Scientist: The target is a nucleotidyltransferase domain-containing protein from Cysteiniphilum, possibly just one domain: MLLRDKDHKLLVVLANNTIKTPCEIWVYGSRVDGSAHEASDLDLVIRSHDLKPLHTSELQAFKEAIQISNIPILVQVLDWARIPKVFHENILKRYAILKPLS

The starting nanobody, numbered sequentially like the target, is: EVQLVESGGGLVQPGGSLRLSCVGSGRIHKIPLEGWYRQAPGQEPEFLARIFPPGWHIYADSVKGRFTISRDLAKSTVYLQMDYLKPEDTAVYYCNALLDRLFDTAWGQGTQVTVSS

A model of the two together, with the target as the first chain:
Amino acid sequence: MLLRDKDHKLLVVLANNTIKTPCEIWVYGSRVDGSAHEASDLDLVIRSHDLKPLHTSELQAFKEAIQISNIPILVQVLDWARIPKVFHENILKRYAILKPLS
Amino acid sequence: EVQLVESGGGLVQPGGSLRLSCVGSGRIHKIPLEGWYRQAPGQEPEFLARIFPPGWHIYADSVKGRFTISRDLAKSTVYLQMDYLKPEDTAVYYCNALLDRLFDTAWGQGTQVTVSS
Repeated sequence: MLLRDKDHKLLVVLANNTIKTPCEIWVYGSRVDGSAHEASDLDLVIRSHDLKPLHTSELQAFKEAIQISNIPILVQVLDWARIPKVFHENILKRYAILKPLS
Repeated sequence: EVQLVESGGGLVQPGGSLRLSCVGSGRIHKIPLEGWYRQAPGQEPEFLARIFPPGWHIYADSVKGRFTISRDLAKSTVYLQMDYLKPEDTAVYYCNALLDRLFDTAWGQGTQVTVSS
């Protein structure tokens, strides 16, 4: 299973409260390629509507909200526009949408 | 302008060790360096290790017990000590930093680590 339903819902709430820029959030890595276990890291990447960098204050607020939450696993958050372009190729091969564009 | 430079990569035999360094330059004072990722050919980027203030360390399960992150705040440098290296550790290793608490993150160009007999 990709993610517990309650953790999924909480992550969407936290994103909506901290990121005002319209964006989509993808899951990539072990939770979408079948190699994950229950305690595996959750790898997230945020893609703003226009694919421009998020304000760092929004990204940091989201990371901090996750850190103080009751989510029991390590959540890694990247900004699509700020990561090395070589990362994009492999994320595009397999991902799932955590939060659709909104 | 701020740049991050990774170094210390190279070719090593299985079971060997390497120490990676990530040095920030430019307008960097007391920059909270965030951590290390790697990307092998054809694979997604993989988180390895992070340091949080006030010094809390987090490691990915794949490297716990083998890799150790540390930093020297006075030198704006973060290190990754890698022991008991395996062929599956072959990748380009990237560091990242939060250049200001509320501002941009930076990434280096990467340093190649190859573990092969």

Colleague: Every structure and effect here comes from a computational prediction, with nothing measured in a lab.

Scientist: What does p.Ile58Gln + p.Leu102Ile + p.Asp104Ser do to the nanobody? Its CDR2 Ile58 rests on target Leu74, while in CDR3, Leu102 grazes target Thr56 and Asp104 forms a salt bridge with target Arg82.

Colleague: Predicted affinity decreases, and no reliable pose emerges. Losing a greasy contact and a charge pair may explain it. The starting design remains the template.

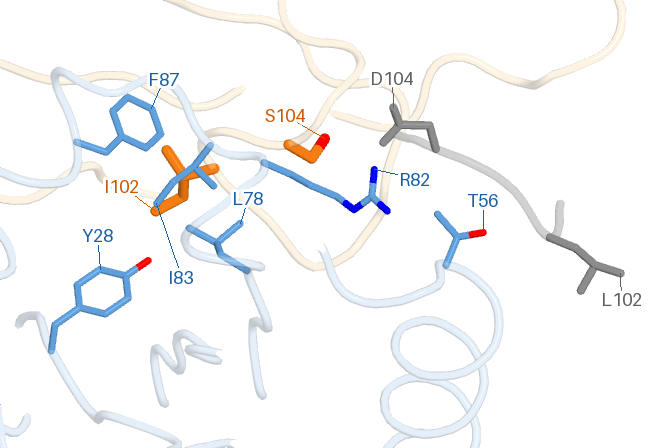
Positions of p.Asp104Ser and p.Leu102Ile, overlaid on the earlier pose near target Thr56 and Arg82, with old side chains gray, new ones orange and target residues blue. Dashes in these pictures mark polar contacts in a single prediction; the text goes by what most predictions agree on, which may be fewer bonds.

Scientist: And p.Leu98His + p.Phe103Asp + p.Thr105Asp in CDR3? Leu98 brushes target Gln60, Phe103's backbone hydrogen-bonds to Thr56, and Thr105 skims Thr56 and Arg82.

Colleague: This candidate is predicted to diminish binding. Its placement is uncertain, so contacts cannot identify a culprit.

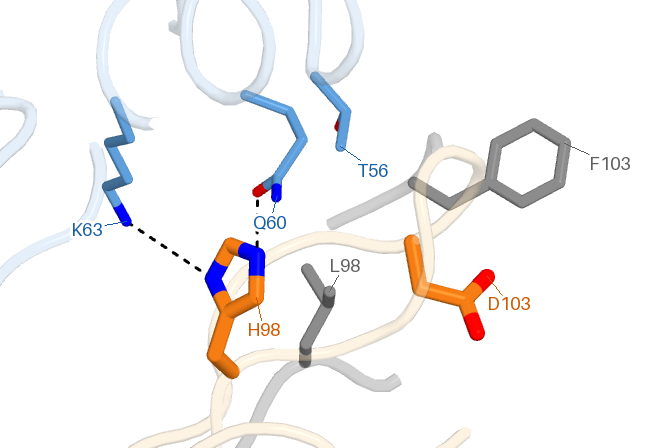
Substitutions p.Leu98His and p.Phe103Asp with target Thr56, Gln60 and Lys63.

Scientist: What about p.Phe103Asp alone, at that Thr56 contact?

Colleague: Predicted affinity is essentially unchanged, so the template stays. Asp103 hydrogen-bonds to target His55 and Thr56 and pairs with Arg82, but the cost of stripping water from a charge may offset that.

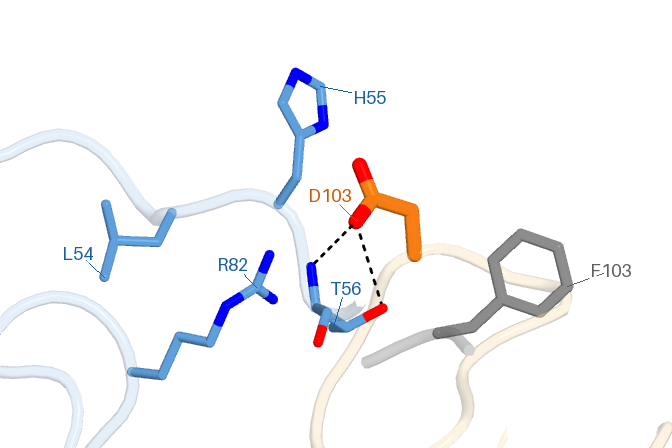
Substitution p.Phe103Asp with target His55, Thr56 and Arg82.

Scientist: Take p.Phe52Trp + p.Ile58Thr + p.Leu102Val. CDR2's Phe52 just reaches target Gln67, while Ile58 and Leu102 meet Leu74 and Thr56.

Colleague: Predicted affinity decreases, without a dependable pose. Threonine may cover Leu74 less well, though nothing isolates it.

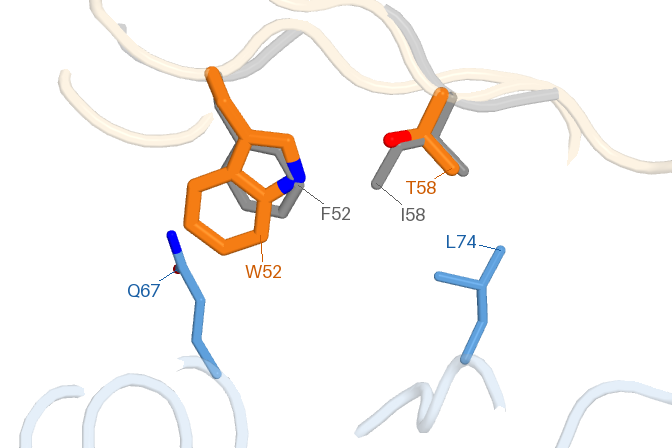
Substitutions p.Ile58Thr and p.Phe52Trp with target Gln67 and Leu74.

Scientist: How about p.Glu34Gly + p.Ile58Tyr + p.Thr105Ser? CDR1's Glu34 pairs with target Lys63, Ile58 covers Leu74, and Thr105 grazes Thr56 and Arg82.

Colleague: They are predicted to diminish binding, leaving the pose unresolved. Glycine removes a charge and may loosen the nanobody's fold.

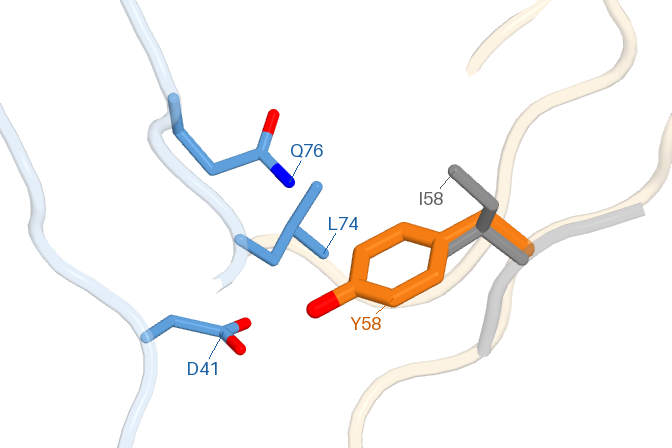
Substitution p.Ile58Tyr overlaid on the earlier pose, near target Leu74 and Gln76.

Scientist: And p.Arg50Leu + p.Phe52Leu + p.Asp104Thr? CDR2's Arg50 hydrogen-bonds to target Gln76, Phe52 brushes Gln67, and Asp104 pairs with Arg82.

Colleague: Predicted affinity decreases sharply, with no trustworthy pose. Removing two polar links together is a plausible cause.

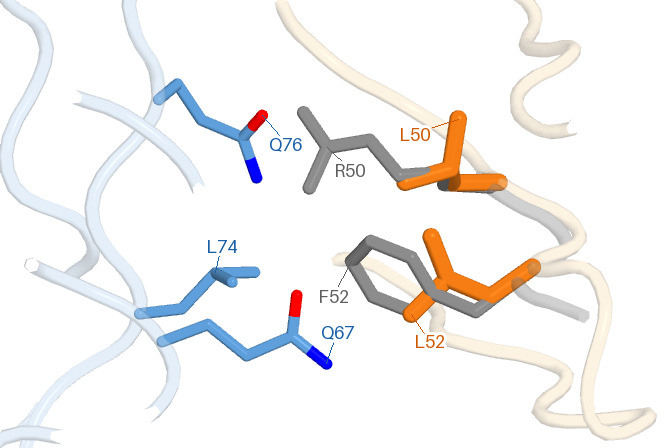
Substitutions p.Arg50Leu and p.Phe52Leu overlaid on the earlier pose, near target Gln67 and Gln76.

Scientist: What does p.Leu98Phe do, given Leu98's slight contact with target Gln60?

Colleague: It is predicted to diminish binding. No pose is convincing, but the rigid ring may fit poorly at the base of CDR3.

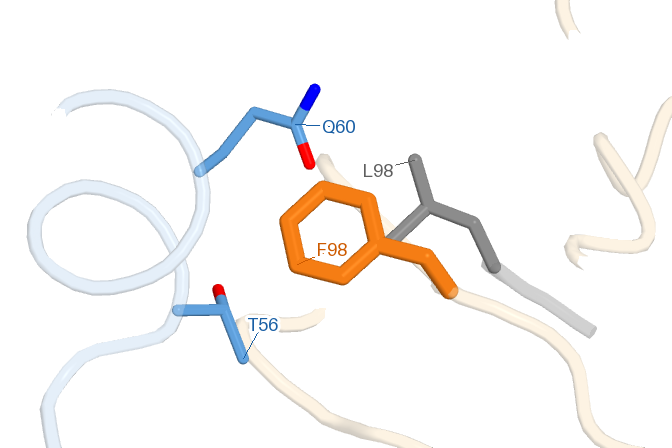
Substitution p.Leu98Phe with target Thr56 and Gln60.

Scientist: Consider p.Pro32Asp + p.Phe103Asp + p.Thr105Asp. CDR1's Pro32 has no lasting contact, Phe103 meets target Thr56, and Thr105 skims Thr56 and Arg82.

Colleague: Predicted affinity increases greatly, making this the template. Asp103 hydrogen-bonds to Thr56 and forms a salt bridge with Arg82, which Asp105 also leans on. Asp32 makes no consistent contact, and the bridge from Glu34 to target Lys63 disappears. Acids plausibly suit Arg82, but Asp103 alone was neutral, and the same pair lost ground alongside His98. The gain seems to depend on the combination.

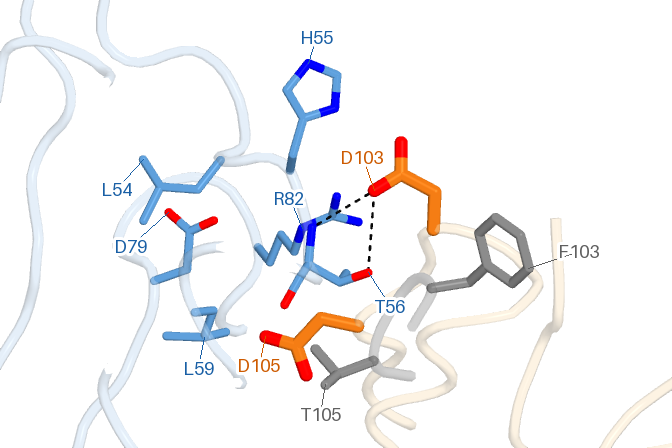
Substitutions p.Phe103Asp and p.Thr105Asp with target His55, Thr56 and Arg82.

Scientist: From there, p.Ile58Tyr + p.Asp100Glu + p.Asp104Leu? Ile58 covers target Leu74, Asp104 pairs with Arg82, and CDR3's Asp100 hydrogen-bonds to Thr56 and Ser57 and touches Gln60.

Colleague: The set is predicted to boost binding and becomes the template. Tyr58 keeps Leu74 and adds a hydrogen bond to target Gln67, Glu100 lies against Ser57 and Gln60, and Leu104 only grazes the target. Neighbouring acids may make Asp104 dispensable. Tyr58 appeared in an earlier loss too, so credit is uncertain.

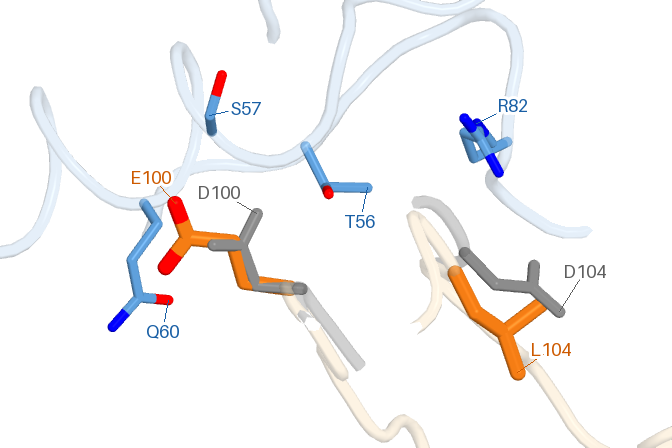
Substitutions p.Asp100Glu and p.Asp104Leu with target Ser57, Gln60 and Arg82.

Scientist: What of p.Leu98His + p.Leu104Gly + p.Asp105Ser? Leu98 now sits against target Thr56 and Gln60, Leu104 brushes Thr56 and Arg82, and Asp105 leans on Arg82.

Colleague: Predicted affinity decreases steeply. Gly104 gains a backbone hydrogen bond to Thr56, but His98 loses Gln60 and Ser105 hardly reaches Arg82, suggesting a looser fit.

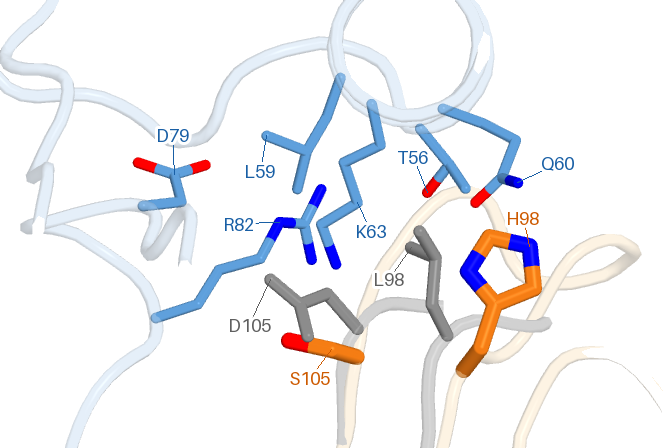
Substitutions p.Leu98His and p.Asp105Ser with target Thr56, Gln60 and Arg82.

Scientist: And p.Leu98His by itself, against target Thr56 and Gln60?

Colleague: Even alone, it is predicted to diminish binding greatly. His98 touches Thr56, Leu59 and Gln60 and hydrogen-bonds to Thr56's backbone, while framework Gln39 loses its bond to target Asn90. The local contacts don't explain the drop; a polar ring may simply fit worse than leucine.

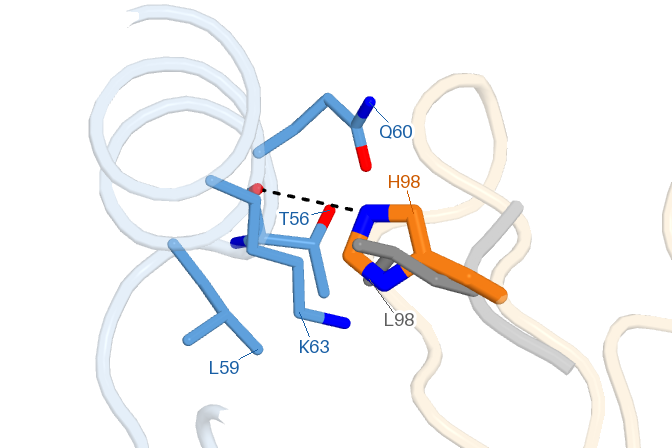
Substitution p.Leu98His with target Thr56, Leu59 and Gln60.

Scientist: Now p.Glu100Leu + p.Asp103Tyr + p.Leu104Glu? Glu100 lies on target Ser57 and Gln60, Asp103 hydrogen-bonds to Thr56, and Leu104 skims Thr56 and Arg82.

Colleague: There is a large decrease in predicted affinity, and the pose becomes unreliable. An acid at 104 apparently cannot replace those removed from 100 and 103.

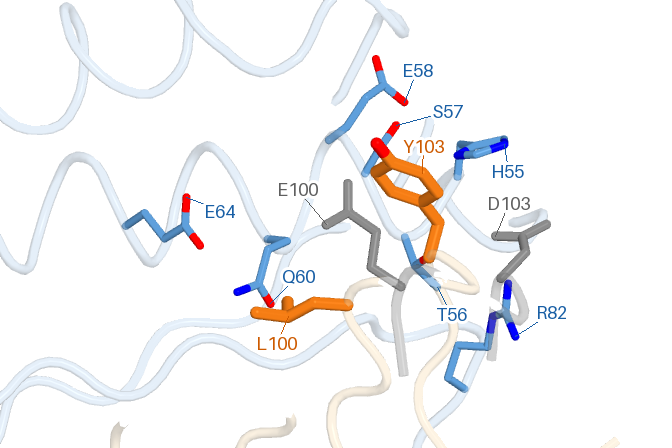
Substitutions p.Asp103Tyr and p.Glu100Leu overlaid on the earlier pose, near target Thr56, Gln60 and Arg82.

Scientist: What about p.Ile28Thr + p.His29Ser + p.Phe52Arg? The two CDR1 residues have no stable contacts, and Phe52 grazes target Gln60.

Colleague: Predicted affinity increases, and all three enter the template. Arg52 forms a salt bridge with target Glu64 and a hydrogen bond with Gln67, while Thr28 and Ser29 stay uninvolved. A polar residue may suit this helix face, though indirect CDR1 effects are possible.

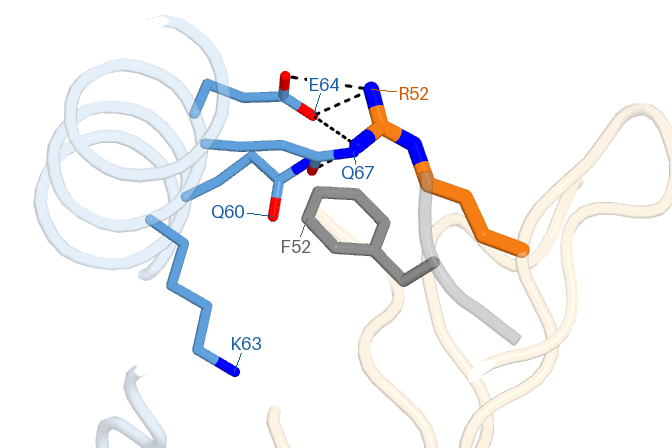
Substitution p.Phe52Arg with target Glu64 and Gln67.

Scientist: And p.Arg50Tyr + p.Glu100Ser + p.Asp103Arg? Arg50 bonds to target Gln76, Glu100 rests on Ser57 and Gln60, and Asp103 engages His55, Thr56 and Arg82.

Colleague: This candidate is predicted to diminish binding severely. Tyr50 and Ser100 make only glancing contacts, and Arg103 keeps just a backbone bond to Thr56. Its positive charge probably sits badly near Arg82.

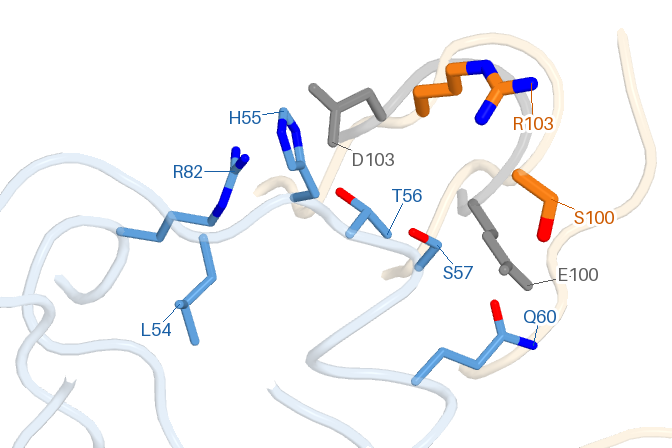
Substitutions p.Asp103Arg and p.Glu100Ser with target Thr56, Gln60 and Arg82.

Scientist: How does p.Tyr58Trp + p.Asp103Asn + p.Asp105Ser fare? Tyr58 now only brushes target Gln67 and Leu74, Asp103 holds Thr56 and Arg82, and Asp105 adjoins Arg82.

Colleague: Predicted affinity decreases. Trp58 covers Leu74, Ser105 still meets Arg82, and Asn103 hydrogen-bonds to Thr56 and Arg82. With the salt bridge gone, charge seems to matter beyond shape.

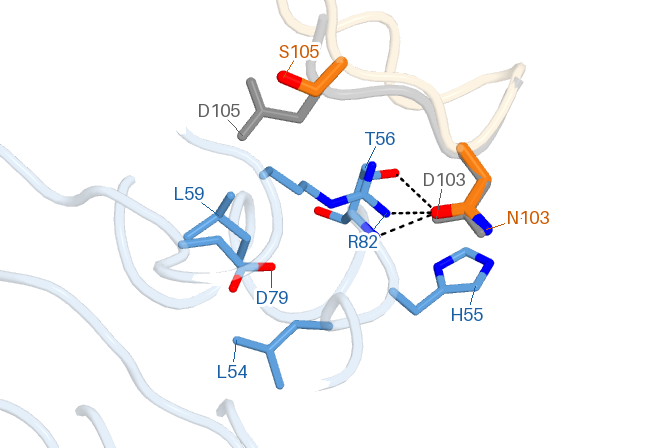
Substitutions p.Asp103Asn and p.Asp105Ser with target Thr56 and Arg82.

Scientist: And p.Tyr58Leu + p.Leu98Phe + p.Asp103Ile? Tyr58 skims target Gln67 and Leu74, Leu98 meets Thr56 and Gln60, and Asp103 links Thr56 and Arg82.

Colleague: Together they are predicted to diminish binding markedly. Leu58 touches Leu74 and Phe98 shifts to Leu59 and Gln60, but Ile103 scarcely reaches Thr56. Its nonpolar side chain cannot supply aspartate's bonds, and Phe98 was already unfavorable alone.

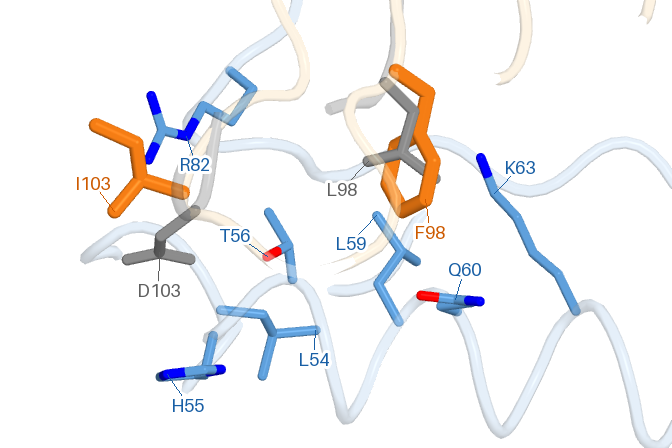
Substitutions p.Asp103Ile and p.Leu98Phe with target Thr56, Leu59, Gln60 and Arg82.

Scientist: What about p.Leu98Ser + p.Asp103Asn + p.Asp105Trp, where leucine meets target Thr56 and Gln60 and both acids meet Arg82?

Colleague: Predicted affinity decreases substantially. Ser98 loses regular contact, while Asn103 and Trp105 reach Arg82 without a charge. Lost packing and weaker attraction probably both contribute.

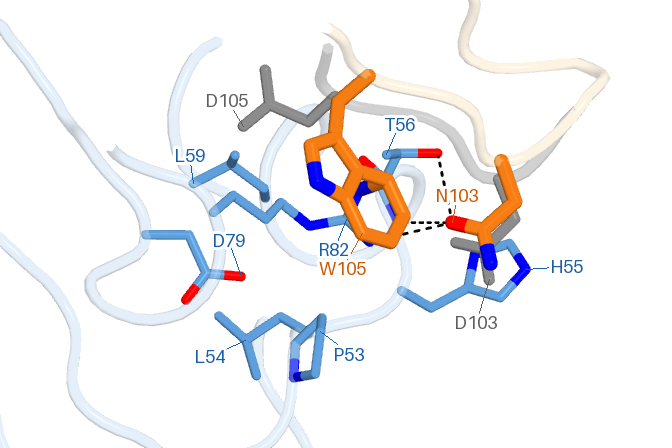
Substitutions p.Asp103Asn and p.Asp105Trp with target Thr56 and Arg82.

Scientist: And p.Leu33Gly in CDR1? The nanobody's Leu33 only brushes target Gln60 and Lys63.

Colleague: It is predicted to diminish binding greatly. Gly33 makes no lasting contact, Arg50 loses target Gln76, and Leu98 loses Thr56. The leucine may brace the nanobody's loops.

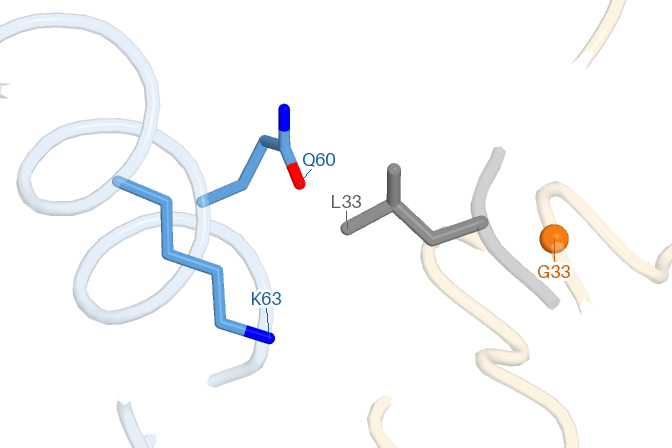
Substitution p.Leu33Gly with target Gln60 and Lys63.

Scientist: What does p.Arg52Glu do? Arg52 pairs with target Glu64 and hydrogen-bonds to Gln67.

Colleague: Predicted affinity increases, so it joins the template. Glu52 merely grazes Gln67, while Tyr58 settles on target Leu74 and Leu98 trades Gln60 for Lys63. The salt bridge was apparently dispensable. An acid may suit nearby Lys63, but the contacts don't establish that.

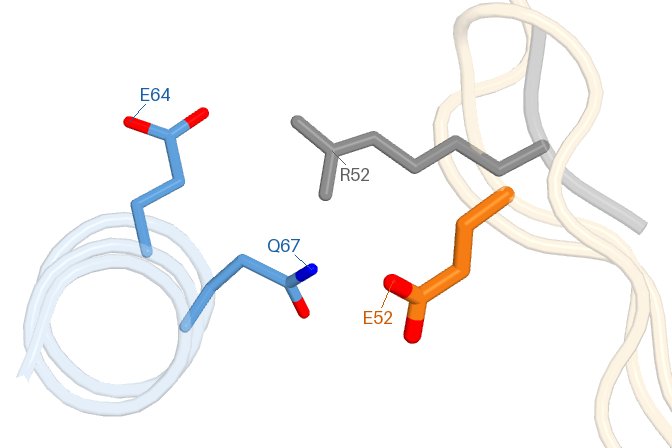
Substitution p.Arg52Glu with target Glu64 and Gln67.

Scientist: Which design comes out best overall?

Colleague: That one, with a confidently modelled interface and predicted affinity far above the start. It carries p.Ile28Thr + p.His29Ser + p.Pro32Asp + p.Phe52Glu + p.Ile58Tyr + p.Asp100Glu + p.Phe103Asp + p.Asp104Leu + p.Thr105Asp: EVQLVESGGGLVQPGGSLRLSCVGSGRTSKIDLEGWYRQAPGQEPEFLARIEPPGWHYYADSVKGRFTISRDLAKSTVYLQMDYLKPEDTAVYYCNALLERLDLDAWGQGTQVTVSS

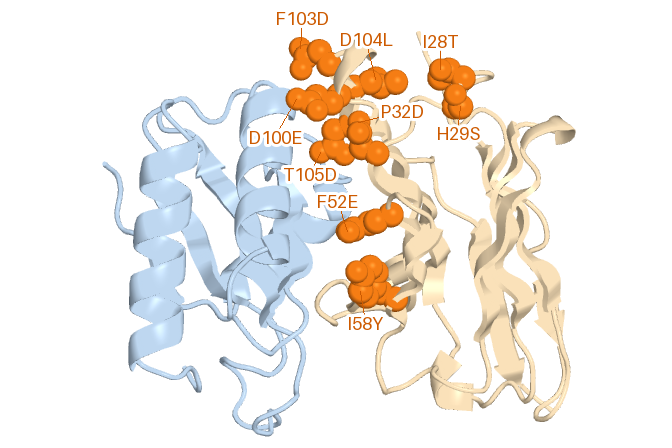
The whole final complex, with the target pale blue, the nanobody pale orange and side chains differing from the start as orange spheres.

Scientist: So what does this target want from a binder?

Colleague: The predictions favor an acidic CDR3 beside a largely hydrophobic framework contact. Nanobody Tyr37, Pro45, Phe47, Tyr94 and Trp107 cover a patch including target Tyr28, Leu74, Leu78, Ile83, Pro84 and Phe87, while Gln39 and Gln43 hydrogen-bond to target Asn90. None of these is varied, so their importance is inferred.

In the loops, the predictions favor aspartate at 103 for target Thr56 and Arg82, aspartate at 105 beside Arg82, and glutamate at 100 against Ser57 and Gln60. Arg50 serves target Gln76, and Tyr58 spans Leu74 and Gln67. These preferences come from combined substitutions, whereas single ones support leucine at 33 and 98 and glutamate over arginine at 52. The predictions argue against rings at 98, glycine at 33, and removing or reversing the charges at 103 and 105.